# Swapping side chains on a nanobody against HPr

Our target was the bacterial phosphocarrier protein HPr: MAERELTISNKLGLHARASAKLVQLASRYKAAVFISARGREVNAKSIMGLMLLAAPKGTPIKLRTDGEDADAALAAAVDLFERKFDEGE

Our starting nanobody, numbered sequentially along its chain, was: QVQLVESGGGLVQPGGSLRLSCAASGSISSFFVMGWYRQAPGEQRESVASMYDPGFANYADSVKGRFTISRDNAKNTVALQMNSLKPEDTAVYYCHAKSMVGGVRREYWGQGTQVTVSS

Predicted structure:
Amino acid sequence: MAERELTISNKLGLHARASAKLVQLASRYKAAVFISARGREVNAKSIMGLMLLAAPKGTPIKLRTDGEDADAALAAAVDLFERKFDEGE
Amino acid sequence: QVQLVESGGGLVQPGGSLRLSCAASGSISSFFVMGWYRQAPGEQRESVASMYDPGFANYADSVKGRFTISRDNAKNTVALQMNSLKPEDTAVYYCHAKSMVGGVRREYWGQGTQVTVSS
């Protein structure tokens, strides 16, 4: 199991397009991937779960992974957030 | 000790194409992401494209549909096919990679290759 706390930094936050990118990335890994924000934890492989969070820029979040490739999955997810989902802003 | 070496930069007319290539050498066996950044004079370095292992590609909005990233994990190489080039694509392009070994995240940069799009 692996965890990392970070703050959403892309302008639009976890809007539909960013959420879709996270689902696509997370779904490539065998590990379970979870994201927590504002007292709620959801499955990062579920677009419905991520859309329920709808966390804006500036929201503190926690990524949590569990499974065989949990470290790689966490590293990739953190990287996607750090790159602001390649949205430029 | 890892080195990233870029090639394929140069001068091209607007509408033209270039293919950048980057090879990794050294003792590291795998990267969880490889990709490209660019920096134009007087600007901050910006992400252009990235490819995660296992093969998810992501692009900056300004290059979508024109640039295609590809990766050969067995050879630790990444390439960027740049089509329909515009003067605003003029920049130094940097190969970039990250590894995760024993819980330690490492970041690697190439020295850069110049791409100039001009008449």
């Amino acid at each position: 199991m692996a965890e990392r706390e970070l703050t959403i930094s892309n302008k639009l936050g976890l809007h539909a397009r960013a959420s879709a990118k996270l689902v696509q990335l997370a779904s490539r890994y065998k590990a379970a991937v979870f994201i927590s924000a504002r007292g709620r934890e959801v499955n990062a492989k579920s677009i419905m779960g991520l859309m329920l969070l709808a966390a804006p820029k500036g929201t503190p979040i926690k990524l949590r992974t569990d499974g065989e490739d949990a470290d790689a999955a966490l590293a990739a997810a953190v990287d996607l957030f750090e790159r602001k989902f390649d949205e430029g802003e | 000790q890892v080195q990233l070496v870029e090639s394929g930069g140069g001068l091209v007319q607007p509408g033209g194409s270039l293919r950048l290539s980057c090879a990794a050498s050294g003792s590291i066996s795998s990267f969880f992401v490889m990709g490209w950044y660019r920096q134009a004079p007087g600007e901050q370095r910006e992400s252009v494209a990235s490819m995660y292992d296992p093969g998810f590609a992501n692009y900056a909005d300004s290059v979508k549909g024109r640039f295609t990233i590809s990766r050969d994990n067995a050879k630790n190489t990444v390439a960027l096919q740049m089509n329909s080039l515009k003067p605003e694509d003029t920049a130094v392009y940097y190969c970039h990679a990250k590894s995760m070994v024993g819980g330690v995240r490492r970041e690697y940069w190439g020295q850069g290759t110049q791409v100039t799009v001009s008449s």

Every structure and outcome here was computed, and none was tested at the bench.

## V33K + Y52W

We begin with V33K + Y52W, a predicted loss. In the parent, our best design so far, Tyr52 of CDR2 lay against the target's Leu25, Ala76 and Asp79, hydrogen-bonding to Asp79 and the Leu80 backbone. Val33 of CDR1 only grazed Asp79. The variant could not be placed reliably, so neither swap could be singled out.

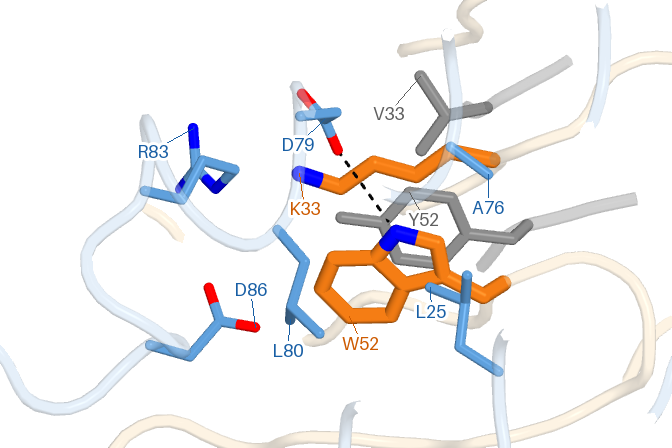
Y52W and V33K near HPr's Leu25, Asp79 and Leu80, with old side chains gray, new ones orange and target residues blue. Here and below, any dashes link polar atoms that lie close in one sampled model; the description keeps to bonds found in a majority of the models.

## Y52S

Y52S, on its own, also brought a predicted loss, with no dependable binding geometry. Serine kept a hydroxyl, but presumably lacked the reach and ring surface that tyrosine had offered the target.

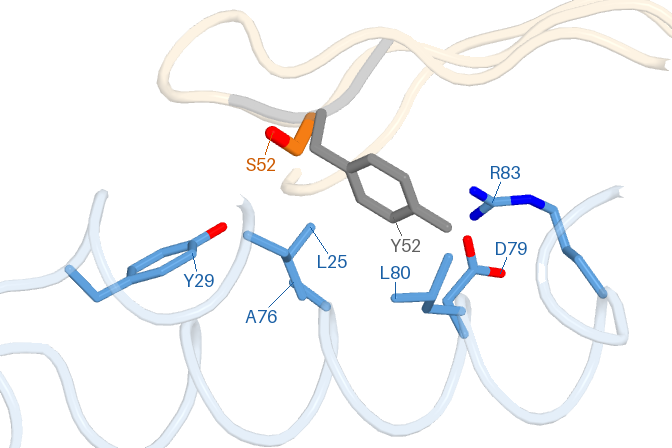
Y52S beside HPr's Leu25, Ala76 and Asp79.

## Y52N

For Y52N we again saw a predicted loss and an uncertain placement. An amide can hydrogen-bond, but this short one was probably a poor cover for the target's nonpolar Leu25 and Ala76.

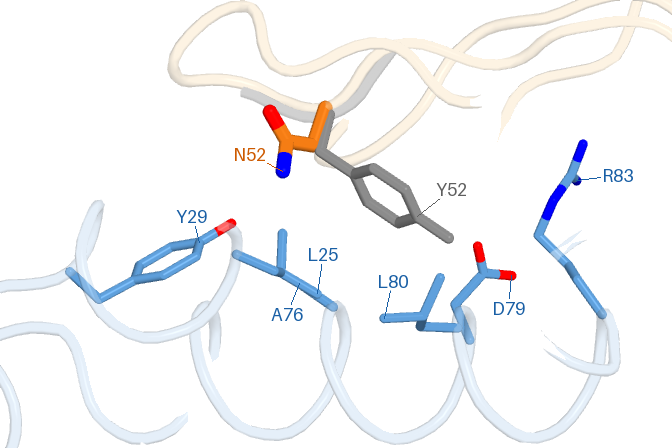
Y52N laid onto the parent's pose, near HPr's Leu25, Ala76 and Asp79.

## Y52K

Y52K gave a predicted loss too. You might expect lysine to pair with the target's Asp79, yet no convincing complex emerged. A flexible, charged chain apparently could not replace the ring.

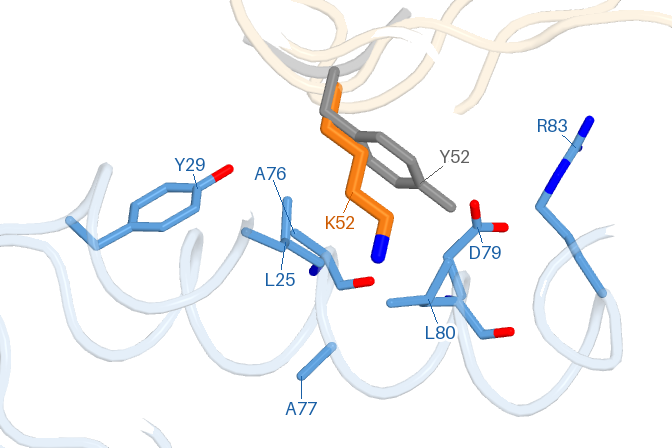
Y52K laid onto the parent's pose, near HPr's Asp79 and Leu80.

## F32K + P54F

Pairing F32K + P54F produced a predicted loss. Phe32 in CDR1 had covered the target's Ala75, Ala76 and Asp79. Pro54 in CDR2 had rested on its Arg28 and Tyr29, with a backbone hydrogen bond to Arg28. Without a trustworthy new structure, we could not divide the blame.

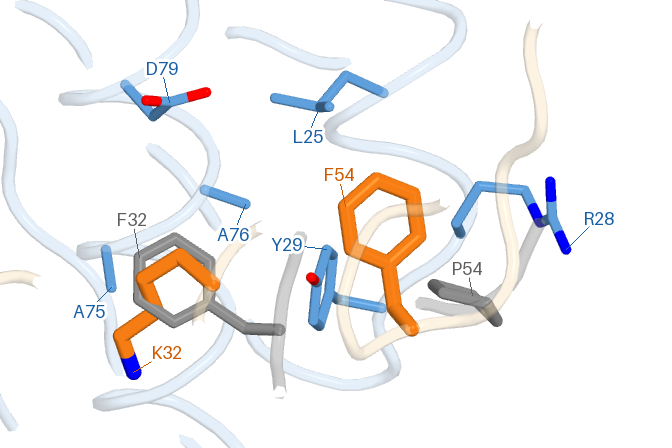
P54F and F32K near HPr's Arg28, Tyr29, Ala75 and Ala76.

## S50Y + R105Q

With S50Y + R105Q came a large predicted gain, and a new parent. Ser50 in CDR2 had hydrogen-bonded to the target's Arg83; Tyr50 packed against Arg83 and Asp86 and hydrogen-bonded to Asp86. In CDR3, Arg105 had formed a salt bridge with the target's Glu82 but sat near its like-charged Arg4, while Gln105 made no lasting contact.

Added packing, relieved repulsion or both may have outweighed the lost bridge and the hydrogen bonds given up by the binder's Ser47 and Asp53.

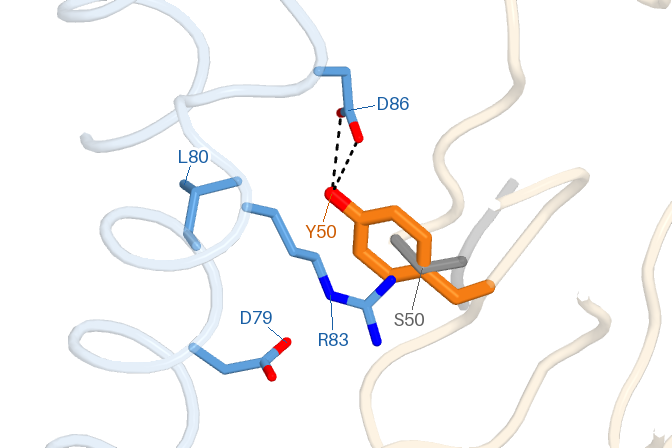
S50Y beside HPr's Arg83 and Asp86.

## Y52E

Y52E led to a large predicted loss, leaving the binder without a credible placement. Glutamate removed the ring and would have brought negative charge near the target's Asp79, a likely repulsion.

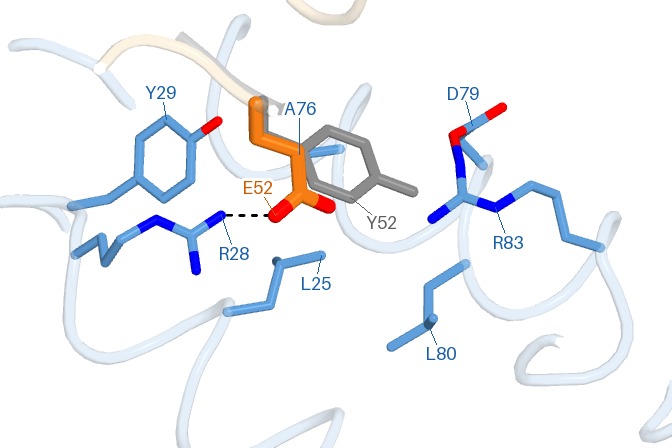
Y52E near HPr's Leu25, Asp79 and Leu80.

## P54V

P54V earned a predicted gain and was carried forward. Valine kept proline's packing on the target's Arg28 and Tyr29 and restored the backbone hydrogen bond to Arg28, which this parent lacked. The binder's Asp53 also hydrogen-bonded to Tyr29, and its Asn58 packed on the target's Asp86. Releasing proline's backbone constraint perhaps let the loop settle.

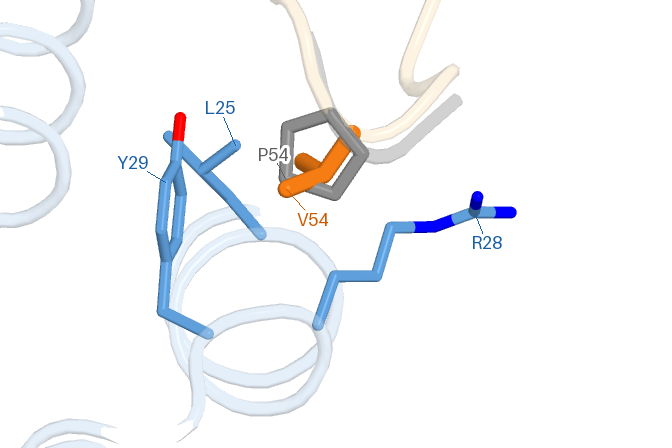
P54V against HPr's Arg28 and Tyr29.

## F32Y + Y50S

The outcome of F32Y + Y50S was a large predicted loss. Tyr32 kept the target's Ala75 and Ala76 but left Asp79. Ser50 still touched the target's Arg83 and hydrogen-bonded to Asp86, but no longer packed on the latter. The binder's Ser47 regained its hydrogen bonds, while its Asp53 and Met100 lost contacts. Reduced packing may have mattered, though either swap could have been responsible.

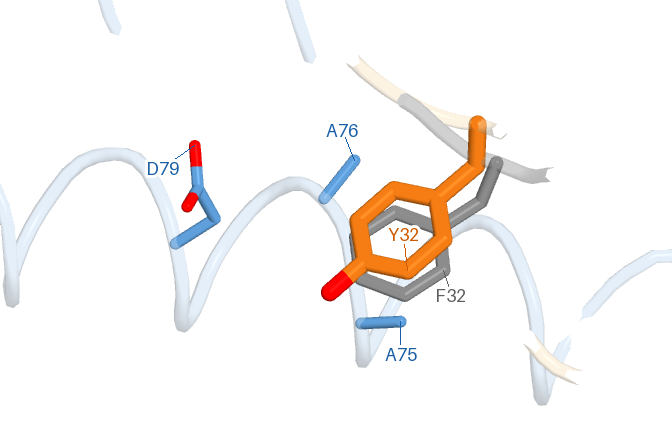
F32Y over HPr's Ala75, Ala76 and Asp79.

## M100Y + Q105F

In CDR3, M100Y + Q105F delivered a predicted gain and became the parent. Met100 had touched only the target's Ala75; Tyr100 spread across Asp71, Leu74 and Ala75. Where Gln105 had been idle, Phe105 met the target's Arg4, Ala75 and Val78. The rings plausibly suited this largely nonpolar helical surface, though their contributions were not separated.

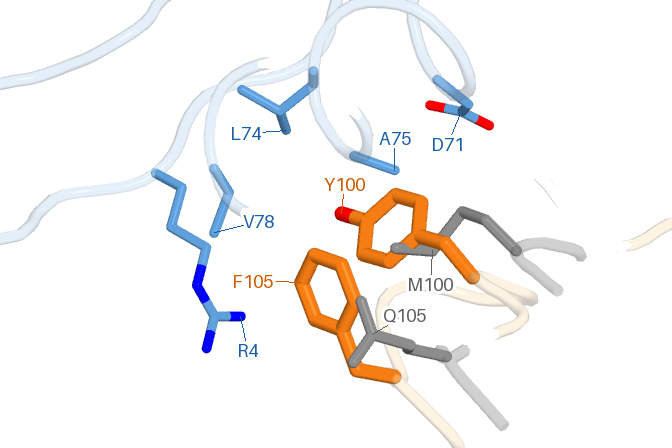
M100Y and Q105F against HPr's Arg4, Leu74, Ala75 and Val78.

## Y52W + D53I

Y52W + D53I registered a predicted loss. Trp52 packed on the target's Leu25, Ala76 and Leu80 and still hydrogen-bonded to Asp79, but missed tyrosine's bond to the Leu80 backbone. Ile53, with no polar side chain, merely brushed the target's Tyr29, formerly Asp53's hydrogen-bond partner. Framework Tyr37 also lost its bond to the target's Arg83. Bulk seemed a poor substitute for these polar links.

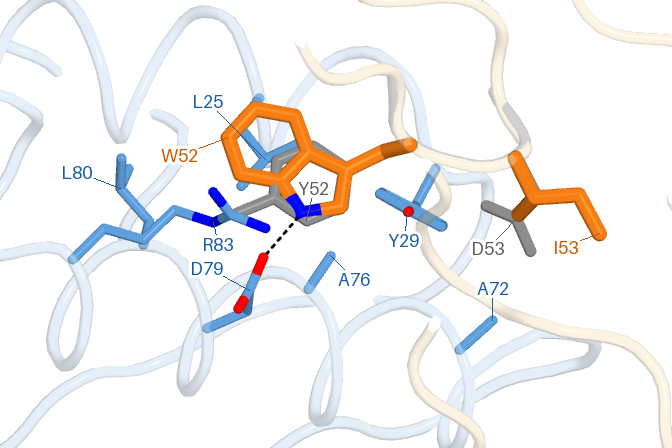
Y52W and D53I near HPr's Tyr29, Asp79 and Leu80.

## G103S + F105P

Back in CDR3, G103S + F105P meant a predicted loss. Ser103, like glycine, hardly reached the target's Arg4. Pro105 gave up all of phenylalanine's packing, and the binder's Tyr100 slipped off the target's Asp71 and Leu74. I suspect the missing ring, although both swaps could have reshaped the loop.

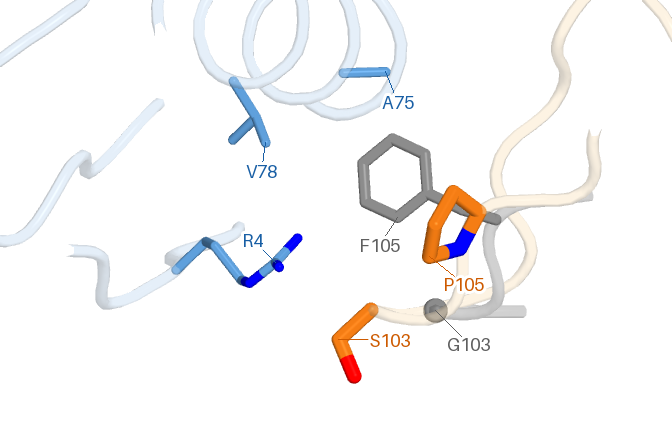
F105P and G103S near HPr's Arg4, Ala75 and Val78.

## Y52E + H96W

A large predicted loss followed Y52E + H96W, and the complex was too uncertain to read. His96 in CDR3 had only skimmed the target's Arg83. Since Y52E alone had already been very costly in an earlier parent, we learned little about the tryptophan.

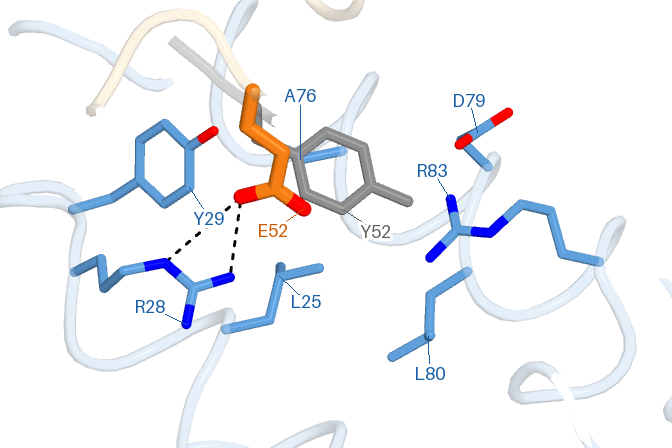
Y52E beside HPr's Leu25, Asp79 and Arg83.

## F32K + G55D

F32K + G55D came out as a predicted loss. Lys32 touched the target's Ala72 and Ala75, abandoning Ala76 and Asp79. In CDR2, Gly55 had scarcely met the target's Arg28; Asp55 made a backbone hydrogen bond to it, but Val54 lost its own. The binder's Lys98 lost its salt bridge to the target's Glu82 and sat near the like-charged Arg83. New contacts from the binder's Val33 and Tyr100 apparently did not compensate.

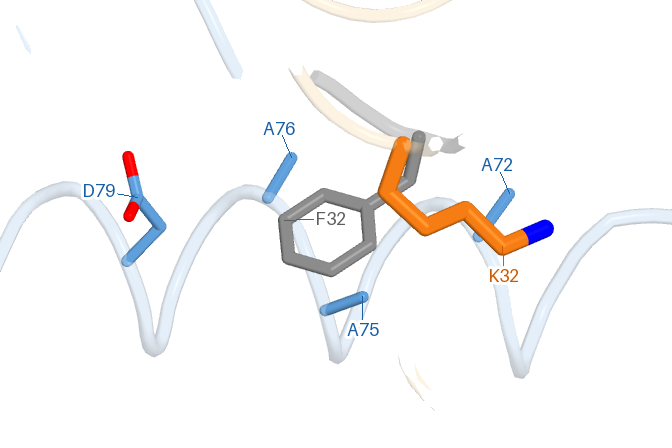
F32K near HPr's Ala72, Ala75 and Ala76.

## F32N + K98Y

For F32N + K98Y, the predicted loss was large. Asn32 retained only the target's Ala75. Tyr98 in CDR3 packed on the target's Asp79 but, being neutral, could not keep lysine's salt bridges to Asp79 and Glu82. The binder's Tyr52 also lost its bond to the target's Leu80 backbone. Packing and charge pairing probably both suffered.

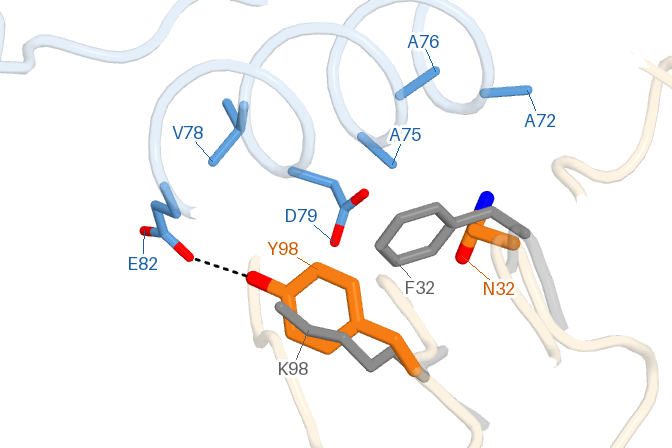
F32N and K98Y near HPr's Ala75, Asp79 and Glu82.

## Y50W

The single swap Y50W showed a predicted loss. Tryptophan still packed on the target's Arg83 and Asp86, but the hydrogen bond to Asp86 vanished, as did the packing of the binder's Asn58 there. That suggested tyrosine's hydroxyl mattered as well as its ring.

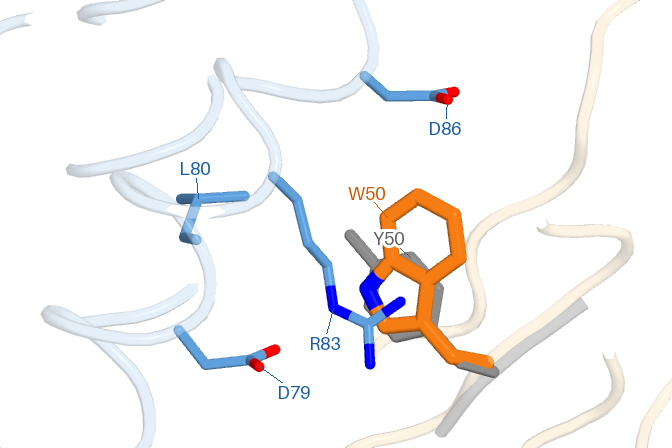
Y50W against HPr's Arg83 and Asp86.

## Y50E + K98N

Y50E + K98N incurred a large predicted loss, with no reliable structure to inspect. Glu50 would have faced the target's acidic Asp86, and Asn98 lacked the charge to bridge its Asp79 and Glu82. Either could have unsettled the interface.

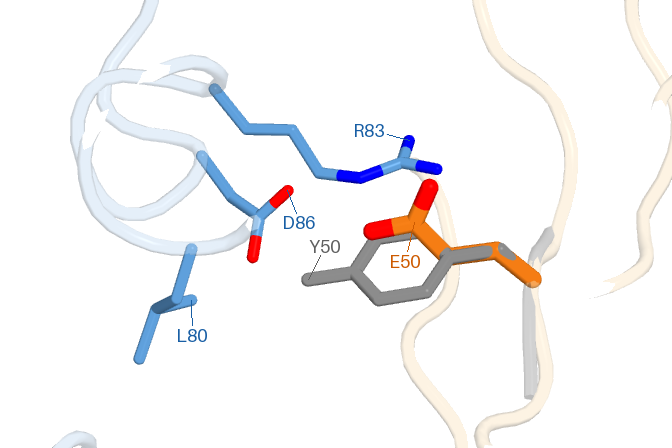
Y50E laid onto the parent's pose, near HPr's Arg83 and Asp86.

## V54H + F105S

V54H + F105S returned a large predicted loss. His54 stayed on the target's Arg28 and Tyr29, trading valine's backbone hydrogen bond to Arg28 for a bond to Asp69. Ser105 made no persistent contact, and the binder's Tyr100 left the target's Leu74. As with proline at 105, this hinted that Phe105 supported Tyr100.

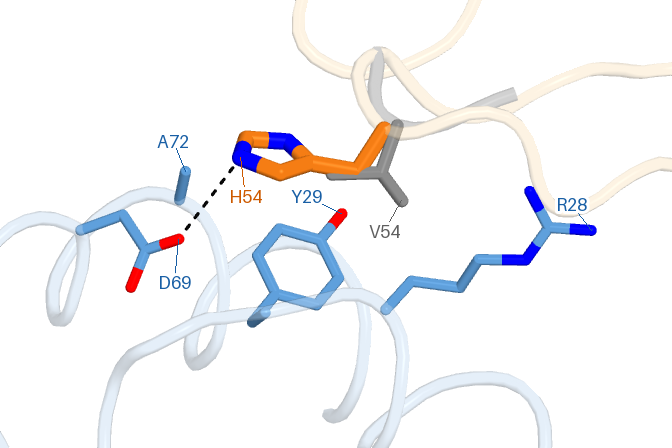
V54H near HPr's Arg28, Tyr29 and Asp69.

## Y52F + G55Y

Y52F + G55Y resulted in a predicted loss. Phe52 packed well but, lacking a hydroxyl, lost the hydrogen bonds to the target's Asp79 and Leu80. Tyr55 leaned on the target's Arg28, while the binder's Val54 came away from it and Asp53 lost its bond to the target's Tyr29. The missing hydroxyl, a disturbed loop or both may have been the cause.

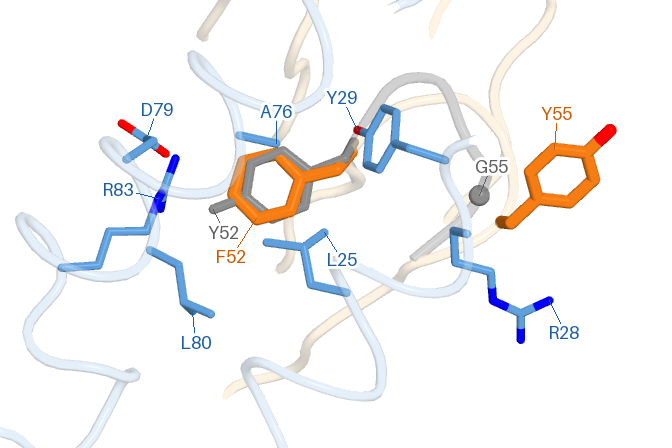
Y52F and G55Y near HPr's Arg28, Asp79 and Leu80.

## What this target wants

Our best design carried S50Y, P54V, M100Y and R105F, the last by way of glutamine. It was a large predicted gain over the start, with a confidently modelled interface.

Its sequence was: QVQLVESGGGLVQPGGSLRLSCAASGSISSFFVMGWYRQAPGEQRESVAYMYDVGFANYADSVKGRFTISRDNAKNTVALQMNSLKPEDTAVYYCHAKSYVGGVFREYWGQGTQVTVSS

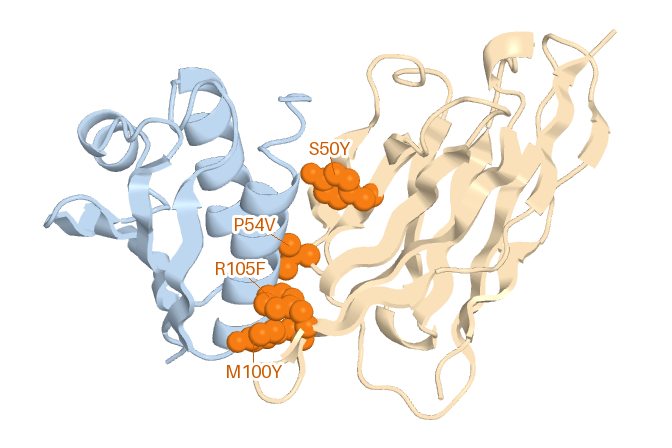
The final complex, with HPr pale blue, the nanobody pale orange and side chains that differ from the start as orange spheres.

So what should you take away? The predictions favored tyrosines in CDR2 that both packed and hydrogen-bonded: Tyr52 by the target's Leu25, Asp79 and Leu80, and Tyr50 by its Arg83 and Asp86. They preferred valine to proline at binder position 54, against the target's Arg28 and Tyr29.

With less certainty, since these swaps came in pairs, they favored aromatic rings at binder positions 32, 100 and 105 around the target's Ala75, and a positive Lys98 facing its Asp79 and Glu82.

They argued against short or charged replacements for those rings, and against larger rings at 50 or 52 that sacrificed a hydrogen bond. Above all, they disfavored negative charge at binder position 52, beside the target's Asp79.